A β-sheet face is an awkward place to bind. With little in the way of a pocket, a partner has to cover exposed aromatic and aliphatic side chains while repaying nearby polar groups for the water they lose. The site on this cellulase from Actinoplanes posed that problem, with tryptophan, tyrosine and isoleucine set among serines, threonines and charged residues.

Target sequence: MASPSASSSPTPSKTKAAKPPAPVRTSASPTPPAPAAAFTARYRTTASWDTGFIGYVQVTNAGDAPGAWSVTVTYPSSAGVTIIGTWNAQRSGTTFTGDTLAPGASASFGFSANKQVRGKVKPSGCTVAGASCRIG

Starting minibinder, 70 residues: QYFEFDFEGNMTPAELEQFVRAALRQARANGDNYREIIRPFARYLREELGLSEEYVEELIEKVMREELAQ

A model of the two together, with the target as the first chain:
């Protein structure tokens, strides 16, 4: 008998399915969600030429509380994008911040950039407060 | 070379000024010929947005004057 091995060797003490998530701790009594800001944004490349482009973003507070916003736009590194100037926002790298928007209010900002590729450059990502922007 | 413009909705006069200002600042930073960037934009403003040639020229000149004063 050449050793019929039933065991796959590891003592699989923890082969049970992942435990269902613990019950989300809910309030003991119904509590409405607190008012919160909730941002949406839309990015467009409003002008593009062989060596540069202009980006433009509209940000809306679709929530029910005021809040400041932050938008991050990323581009493929192969495009060699460098942001040159910015209006209506503060910039750090490719993150743009603005002042408090009231519920339902919108703001817009824009920036100019160099690129090292002749064709169009589309963002590889765009987020507003962690949510995706609409691109296009 | 190509130029592509993709404006949605109505841009305000202040936003148009910022657009021109951004193009000028980029051209100065790169040593580019600003007019080669702005000329297709000016045509777009006239033909797609219906702005008068006089208005477009005044807008561009206003921005250039303001930027040179810095």
């Amino acid at each position: 008998m050449a050793s019929p091995s039933a065991s796959s060797s590891p003592t699989p003490s923890k082969t049970k399915a992942a435990k269902p998530p613990a019950p989300v701790r809910t309030s003991a009594s119904p509590t409405p969600p607190a008012p919160a800001a909730a941002f949406t944004a839309r990015y467009r490349t409003t002008a593009s030429w062989d060596t540069g482009f202009i980006g433009y973003v509209q940000v809306t507070n679709a929530g029910d509380a005021p809040g400041a916003w932050s938008v991050t736009v990323t581009y493929p590194s192969s495009a060699g994008v460098t942001i040159i100037g910015t209006w209506n926002a503060q910039r750090s790298g490719t993150t743009f911040t603005g002042d408090t928007l009231a519920p339902g209010a919108s703001a817009s900002f824009g920036f100019s950039a160099n690129k090292q590729v002749r064709g169009k450059v589309k963002p590889s990502g765009c987020t507003v407060a962690g949510a995706s922007c609409r691109i296009g | 070379q190509y130029f592509e413009f993709d404006f949605e909705g109505n841009m305000t006069p202040a936003e148009l000024e910022q657009f021109v200002r951004a193009a000028l600042r980029q051209a100065r930073a790169n040593g580019d010929n600003y007019r080669e960037i702005i000329r297709p934009f000016a045509r777009y403003l006239r033909e797609e947005l219906g702005l008068s040639e006089e208005y477009v020229e005044e807008l561009i000149e206003k921005v250039m004057r303001e930027e040179l004063a810095q």

All structures and binding effects described here were computed, and would need experiments to confirm them. Each variant was made from the running best and compared with it, and every swap was in the binder. At first the running best was the starting design, which could not be placed reliably on the target.

## Variant 1: Asn30Gln

Consider Asn30Gln: relative to the running best, predicted affinity fell. The swap kept an amide in helix 1 but lengthened it by one methylene. Neither design had a trustworthy pose, so contacts could not explain the drop.

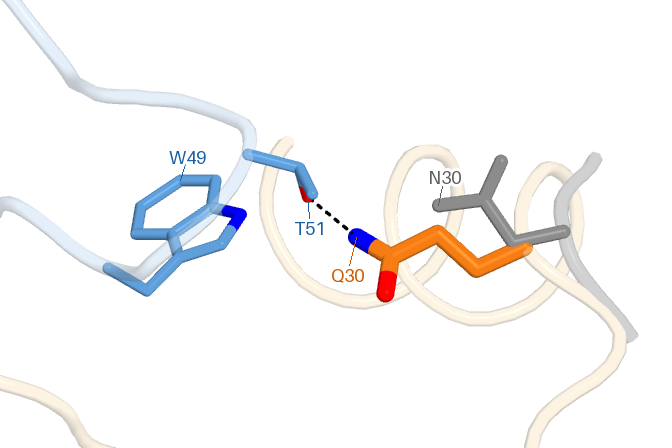
Asn30Gln near target Trp49 and Thr51, with the old binder laid onto the new pose, the old side chain gray, the new one orange and target residues blue. Here and below, any dashes link polar atoms that lie close in one sampled model; the discussion ignores those that don't recur across predictions.

## Variant 2: Gln18Gly

Owing to Gln18Gly, the modelled complex weakened. Its geometry remained uncertain, but glycine generally destabilizes helices and may have loosened helix 1.

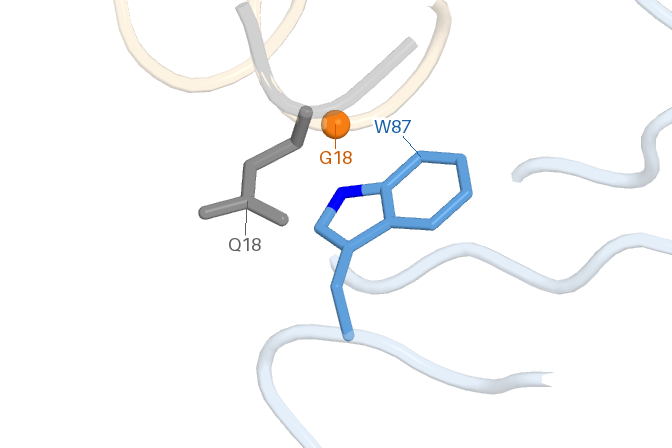
Gln18Gly beside target Trp87.

## Variant 3: Met11Ile+Gln26Glu

Introducing Met11Ile+Gln26Glu lowered the binder's predicted affinity. One swap put a β-branched residue in a loop, and the other put a negative charge on helix 1. No dependable pose emerged, and their effects could not be separated.

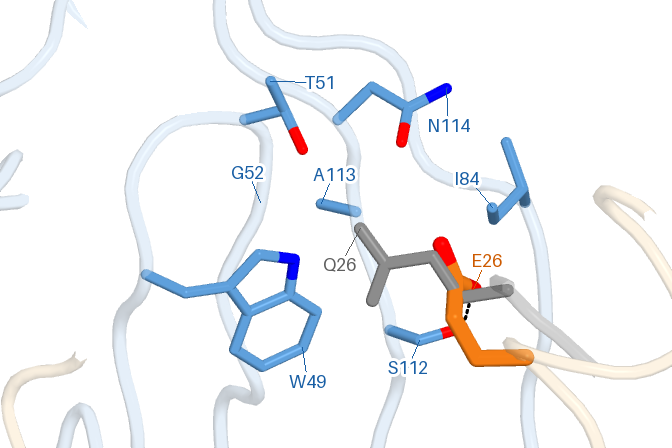
Gln26Glu among target residues including Trp49, Thr51 and Asn114.

## Variant 4: Asp6Ser

When Asp6Ser was introduced, the complex was predicted to be weaker. A loop carboxylate became a small neutral hydroxyl, but the docking was too uncertain to identify any lost interaction.

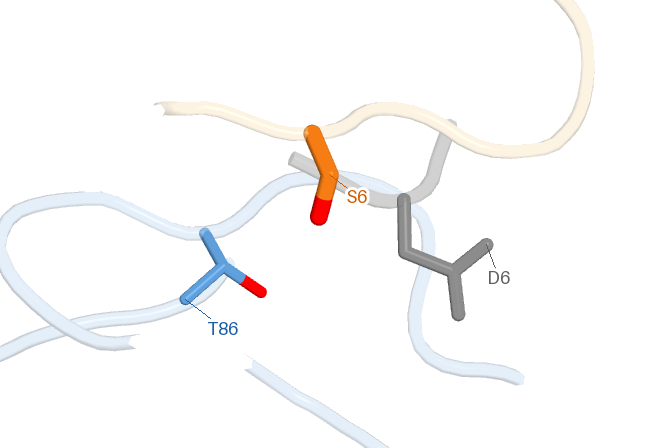
Asp6Ser near target Thr86, with the old binder laid onto the new pose.

## Variant 5: Phe5Asn

With Phe5Asn, computed binding suffered. Strand 1 traded an aromatic ring for an amide less suited to β-structure. That may have unsettled the strand, though no reliable pose supported the idea.

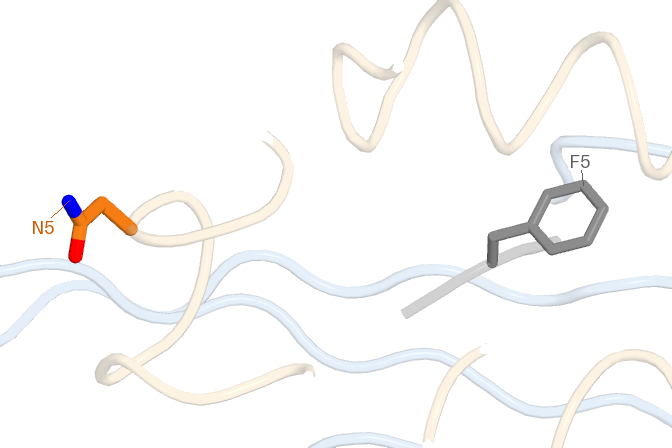
Phe5Asn, with the old binder laid onto the new pose and no target residue close enough to draw.

## Variant 6: Phe5Tyr

Modelling Phe5Tyr suggested poorer binding. This time the ring stayed and gained a hydroxyl, and the binder's placement was still unresolved. Both replacements added polarity, hinting that position 5 preferred a purely hydrophobic side chain.

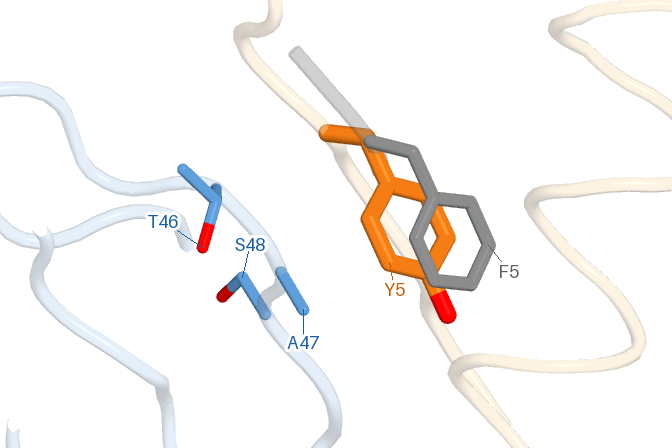
Phe5Tyr beside target Thr46, Ala47 and Ser48.

## Variant 7: Glu4Asp

Consider Glu4Asp: expected affinity dropped below that of the running best. There were no credible contacts to compare. The charge was preserved, so aspartate's shorter reach or poorer fit in strand 1 may have mattered.

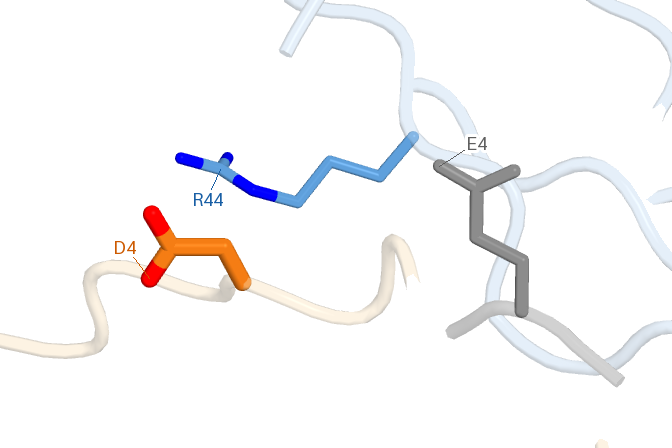
Glu4Asp near target Arg44, with the old binder laid onto the new pose.

## Variant 8: Glu15Met

As a result of Glu15Met, the predicted complex weakened. Helix 1 exchanged a carboxylate for a flexible, nonpolar thioether. Without a settled pose, the cause remained open.

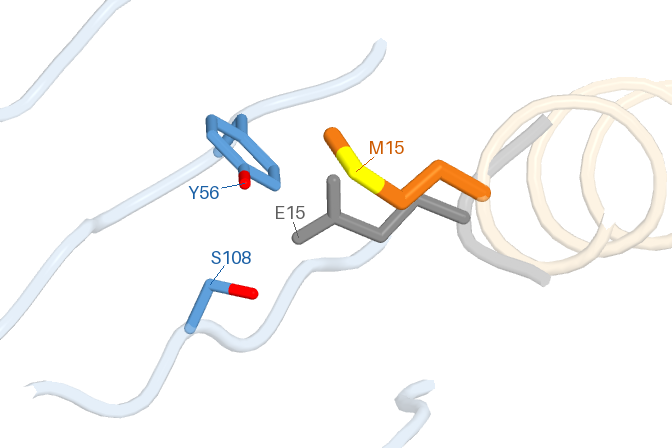
Glu15Met beside target Tyr56 and Ser108.

## Variant 9: Ala29Ile

Introducing Ala29Ile left predicted affinity about the same. The extra hydrophobic bulk on helix 1 brought no definite binding mode, and the swap was not kept.

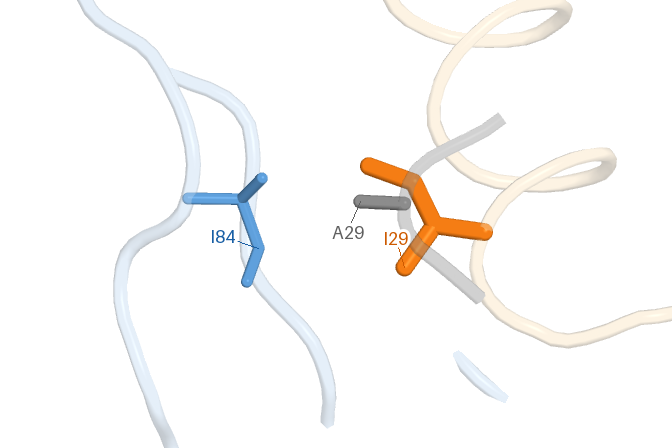
Ala29Ile beside target Ile84.

## Variant 10: Glu4Arg

When Glu4Arg was introduced, the computed complex was weaker, and its arrangement stayed in doubt. Keeping the charge with aspartate and reversing it with arginine had both hurt, so charge alone seemed not to explain this strand position. The starting design remained the running best.

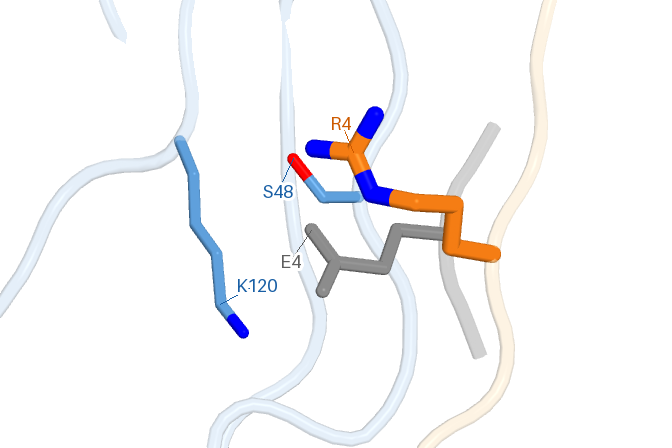
Glu4Arg beside target Ser48 and Lys120.

## Variant 11: Glu8Pro

With Glu8Pro, predicted binding improved greatly. The binder now took a well-defined pose, in which Pro8, in the loop after strand 1, rested against target Arg44 and Tyr56.

Proline restricts the backbone and offers a nonpolar ring that sits well against aromatic side chains. It may therefore have shaped the loop while also supplying a contact, although the uncertain earlier pose prevented a direct comparison. This variant became the running best.

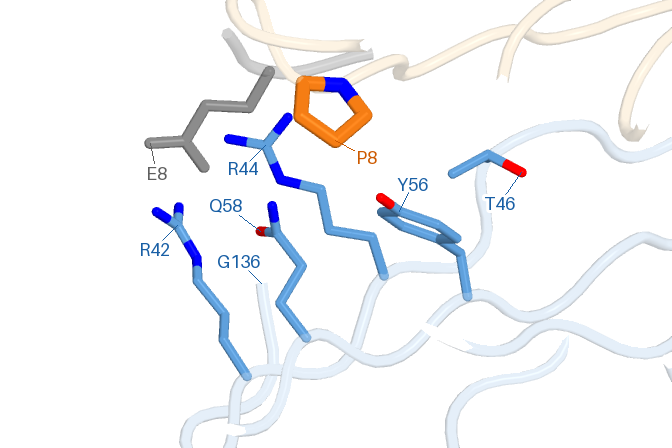
Glu8Pro among target residues including Arg44, Thr46 and Tyr56.

## Variant 12: Asp6Asn+Phe41Arg

Modelling Asp6Asn+Phe41Arg suggested far poorer binding. In the running best, Asp6 shared a backbone hydrogen bond with target Thr46, and Phe41 in helix 2 lay against target Ala47. After the swaps, the binder could no longer be placed reliably. Removing the loop's charge or forcing arginine into a nonpolar contact could each have been responsible.

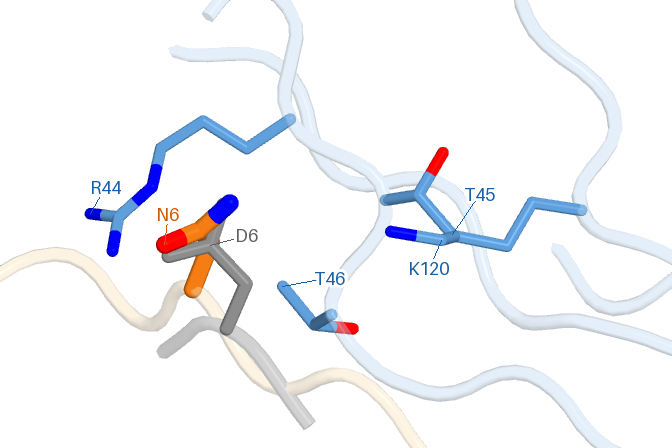
Asp6Asn beside target Arg44, Thr45, Thr46 and Lys120.

## Variant 13: Gln26Glu

Consider Gln26Glu on its own: predicted affinity was lower than in the running best. From helix 1, Gln26 had touched target Trp49 and hydrogen-bonded to target Asn114 and the Ala113 backbone. Glu26 lay against target Trp49 and Ser112 but made neither bond.

The two side chains have nearly the same shape, but an amide both donates and accepts hydrogen bonds, whereas a carboxylate only accepts them and is costlier to bury. This patch probably favored the neutral amide.

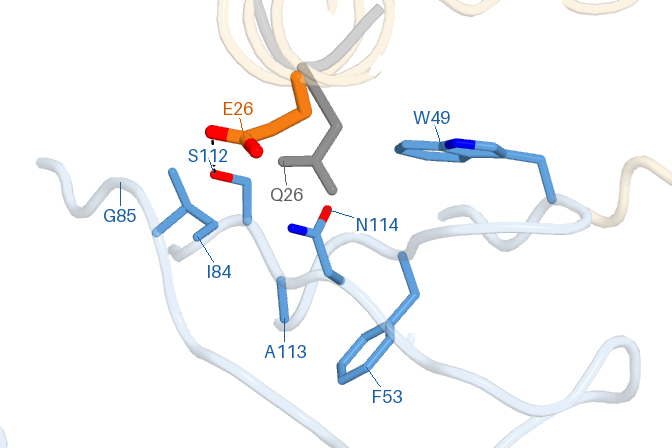
Gln26Glu among target residues including Trp49, Ser112, Ala113 and Asn114.

## Variant 14: Asp6Tyr

Owing to Asp6Tyr, the modelled complex weakened sharply. The defined pose, with its backbone bond from Asp6 to target Thr46, was lost. Tyrosine has the same backbone groups, so that bond alone could not explain the result. Serine had also fared worse, as had asparagine in a paired swap, which was consistent with a preference for a short acidic side chain.

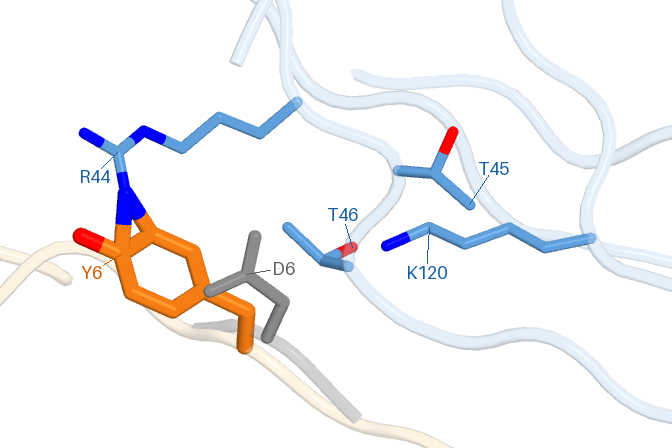
Asp6Tyr beside target Arg44, Thr45, Thr46 and Lys120.

## Variant 15: Asn10Asp

Introducing Asn10Asp raised predicted affinity by a large margin. Yet Asn10, in the same loop as Pro8, had only grazed target Gln58, and Asp10 made no persistent contact at all.

The interface changed along helix 1 instead. The Ala22 backbone gained a hydrogen bond to target Ser112, and Gln26 gained one to target Thr51 along with contact with Gly52, while binder Asn30 lost its bond to target Asn114. Aspartate may have altered the loop and so reseated the helix, but its own contacts did not explain the gain. The swap joined Pro8 in the running best.

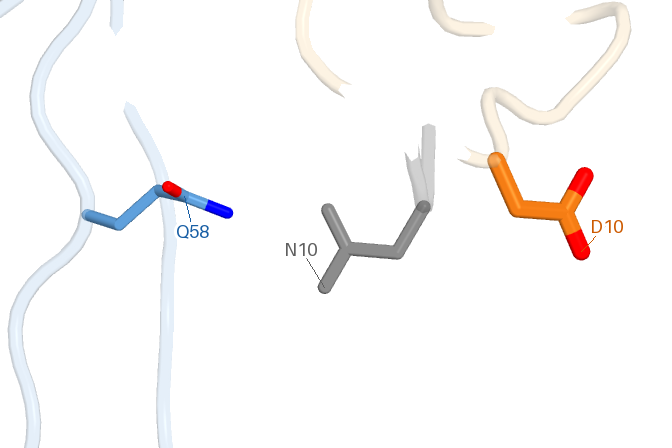
Asn10Asp near target Gln58.

## Variant 16: Phe7Leu+Glu15Asp

When Phe7Leu+Glu15Asp was introduced, the complex was predicted to be about as tight as before. In the loop, Leu7 kept Phe7's contact with target Thr46 but lost its backbone hydrogen bond to Arg44. In helix 1, Glu15 had hydrogen-bonded to target Tyr56. Asp15 kept that bond, pressed against the same residue and added bonds to target Trp87, Asn88 and Ser108.

Elsewhere, binder Asp10 bonded to target Gln58, Gln26 touched target Ser112, and Phe19 traded target Tyr56 for Ala47. Binder Ala22 lost hold of target Ile54 and Ser112. Extra hydrogen bonds thus brought no net benefit, perhaps because desolvation and lost packing offset them. Neither swap was kept.

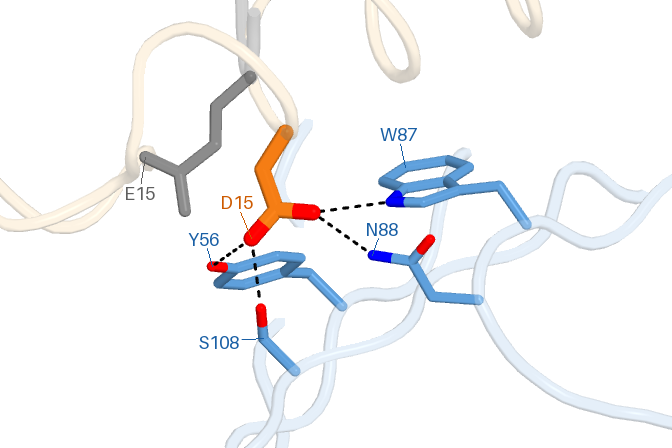
Glu15Asp beside target Tyr56, Trp87, Asn88 and Ser108.

## Variant 17: Ile37Val+Phe41Met

With Ile37Val+Phe41Met, computed binding improved. Both swaps trimmed helix 2 while keeping it hydrophobic. Val37 lay against target Trp49, as Ile37 had. Phe41 had contacted target Ala47, Trp49 and Ile54, whereas Met41 only brushed Ala47.

Meanwhile, binder Tyr2 settled against target Arg118 and Gly119 and hydrogen-bonded to the Lys120 backbone. Binder Ala22 lost its bond to target Ser112, and Ala29 its contact with target Ile84. Less bulk may have let the binder's N-terminus approach that target loop, though neither swap could be credited alone. Both were carried forward.

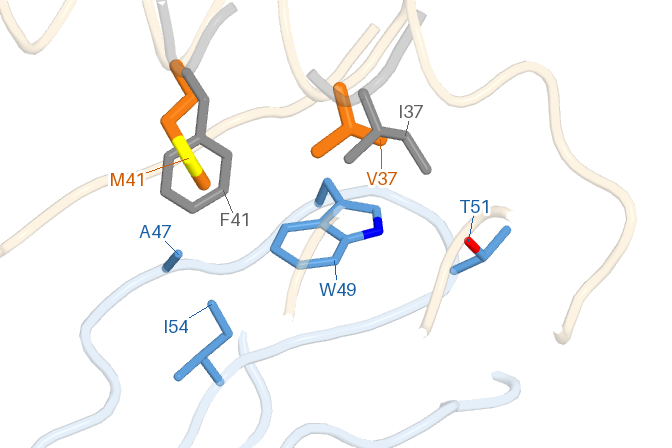
Ile37Val+Phe41Met beside target Ala47, Trp49, Thr51 and Ile54.

## Variant 18: Phe7Lys

Modelling Phe7Lys suggested much poorer binding. Phe7 had rested on target Thr46, and with lysine the binder had no dependable pose. Since leucine had been tolerated in a paired swap, this loop position probably needed hydrophobicity more than an aromatic ring.

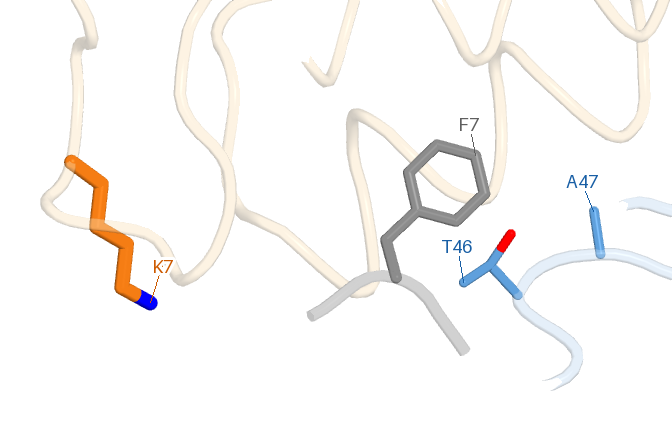
Phe7Lys near target Thr46 and Ala47, with the variant laid onto the earlier design's pose.

## Variant 19: Gln26Leu+Asp32His

Consider Gln26Leu+Asp32His: predicted affinity fell far below that of the running best. Gln26 had hydrogen-bonded to target Trp49, Thr51 and Asn114. Leu26 kept the packing against target Trp49 and Gly52 and extended it to Phe53, Ile84 and Ser112, but its side chain could form no hydrogen bonds. In the following loop, His32 retained Asp32's bond to target Thr51 and added one to Asp50.

Binder Asn30 gained bonds to target Thr51 and Asn114, while Tyr2 lost contact with target Ser48 and Gly119 and its backbone bond to Asp50. Losing the amide at position 26 was a plausible cause, in line with Gln26Glu, but His32 could also have contributed. The pair was discarded.

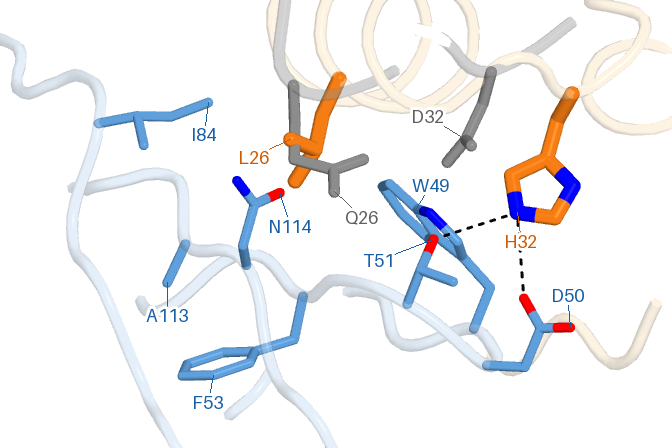
Gln26Leu+Asp32His among target residues including Trp49, Asp50, Thr51 and Asn114.

## What this target wants from a binder

The best design overall was variant 17, which carried Glu8Pro+Asn10Asp+Ile37Val+Phe41Met. It was predicted to bind far better than the start, through a confidently modelled interface.

Final sequence: QYFEFDFPGDMTPAELEQFVRAALRQARANGDNYREVIRPMARYLREELGLSEEYVEELIEKVMREELAQ

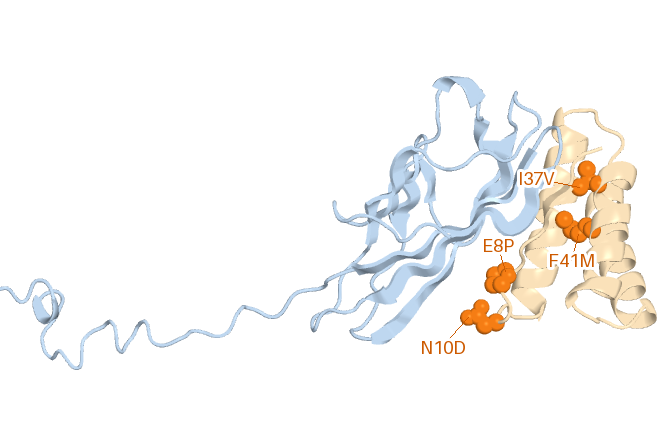
The whole final complex, with the target pale blue, the binder pale orange and the side chains that differ from the start as orange spheres.

The predictions favored an extended binder segment paired with a target strand, through backbone hydrogen bonds from Glu4 to target Ser48 and from Asp6 to target Thr46. Glutamate outperformed aspartate and arginine at position 4. Aspartate suited position 6, where it formed a salt bridge with target Arg44 in the final model. Nonpolar side chains lined this segment, with Phe5 on target Ala47, Phe7 on Thr46 and, notably, Pro8 on Thr46 and Tyr56. Binder Tyr2 linked the target's Ser48 to Asp50 stretch with its Arg118 to Lys120 loop.

The favored design also covered the target's hydrophobic face. Binder Phe3, Ala23 and Val37 gathered around target Trp49, while Phe19 and Ala22 covered target Ile54 and Trp87, although most of these binder positions were never varied. Binder Gln18 also rested on Trp87. Polar partners lay alongside: a neutral amide at position 26 for target Trp49, Thr51 and Asn114, an acid at 15 for target Tyr56 and Ser108, and Asp32 for target Thr51. Aspartate at 10 and the smaller hydrophobic pair at 37 and 41 appeared to help indirectly.

The predictions argued against polarity at binder position 5, lysine at 7, glycine at 18, and replacing Asp6 or Gln26. Arginine at 41 was suspect, though only tried in a pair. Above all, they favored a proline-constrained loop and well-matched chemistry over simply adding contacts.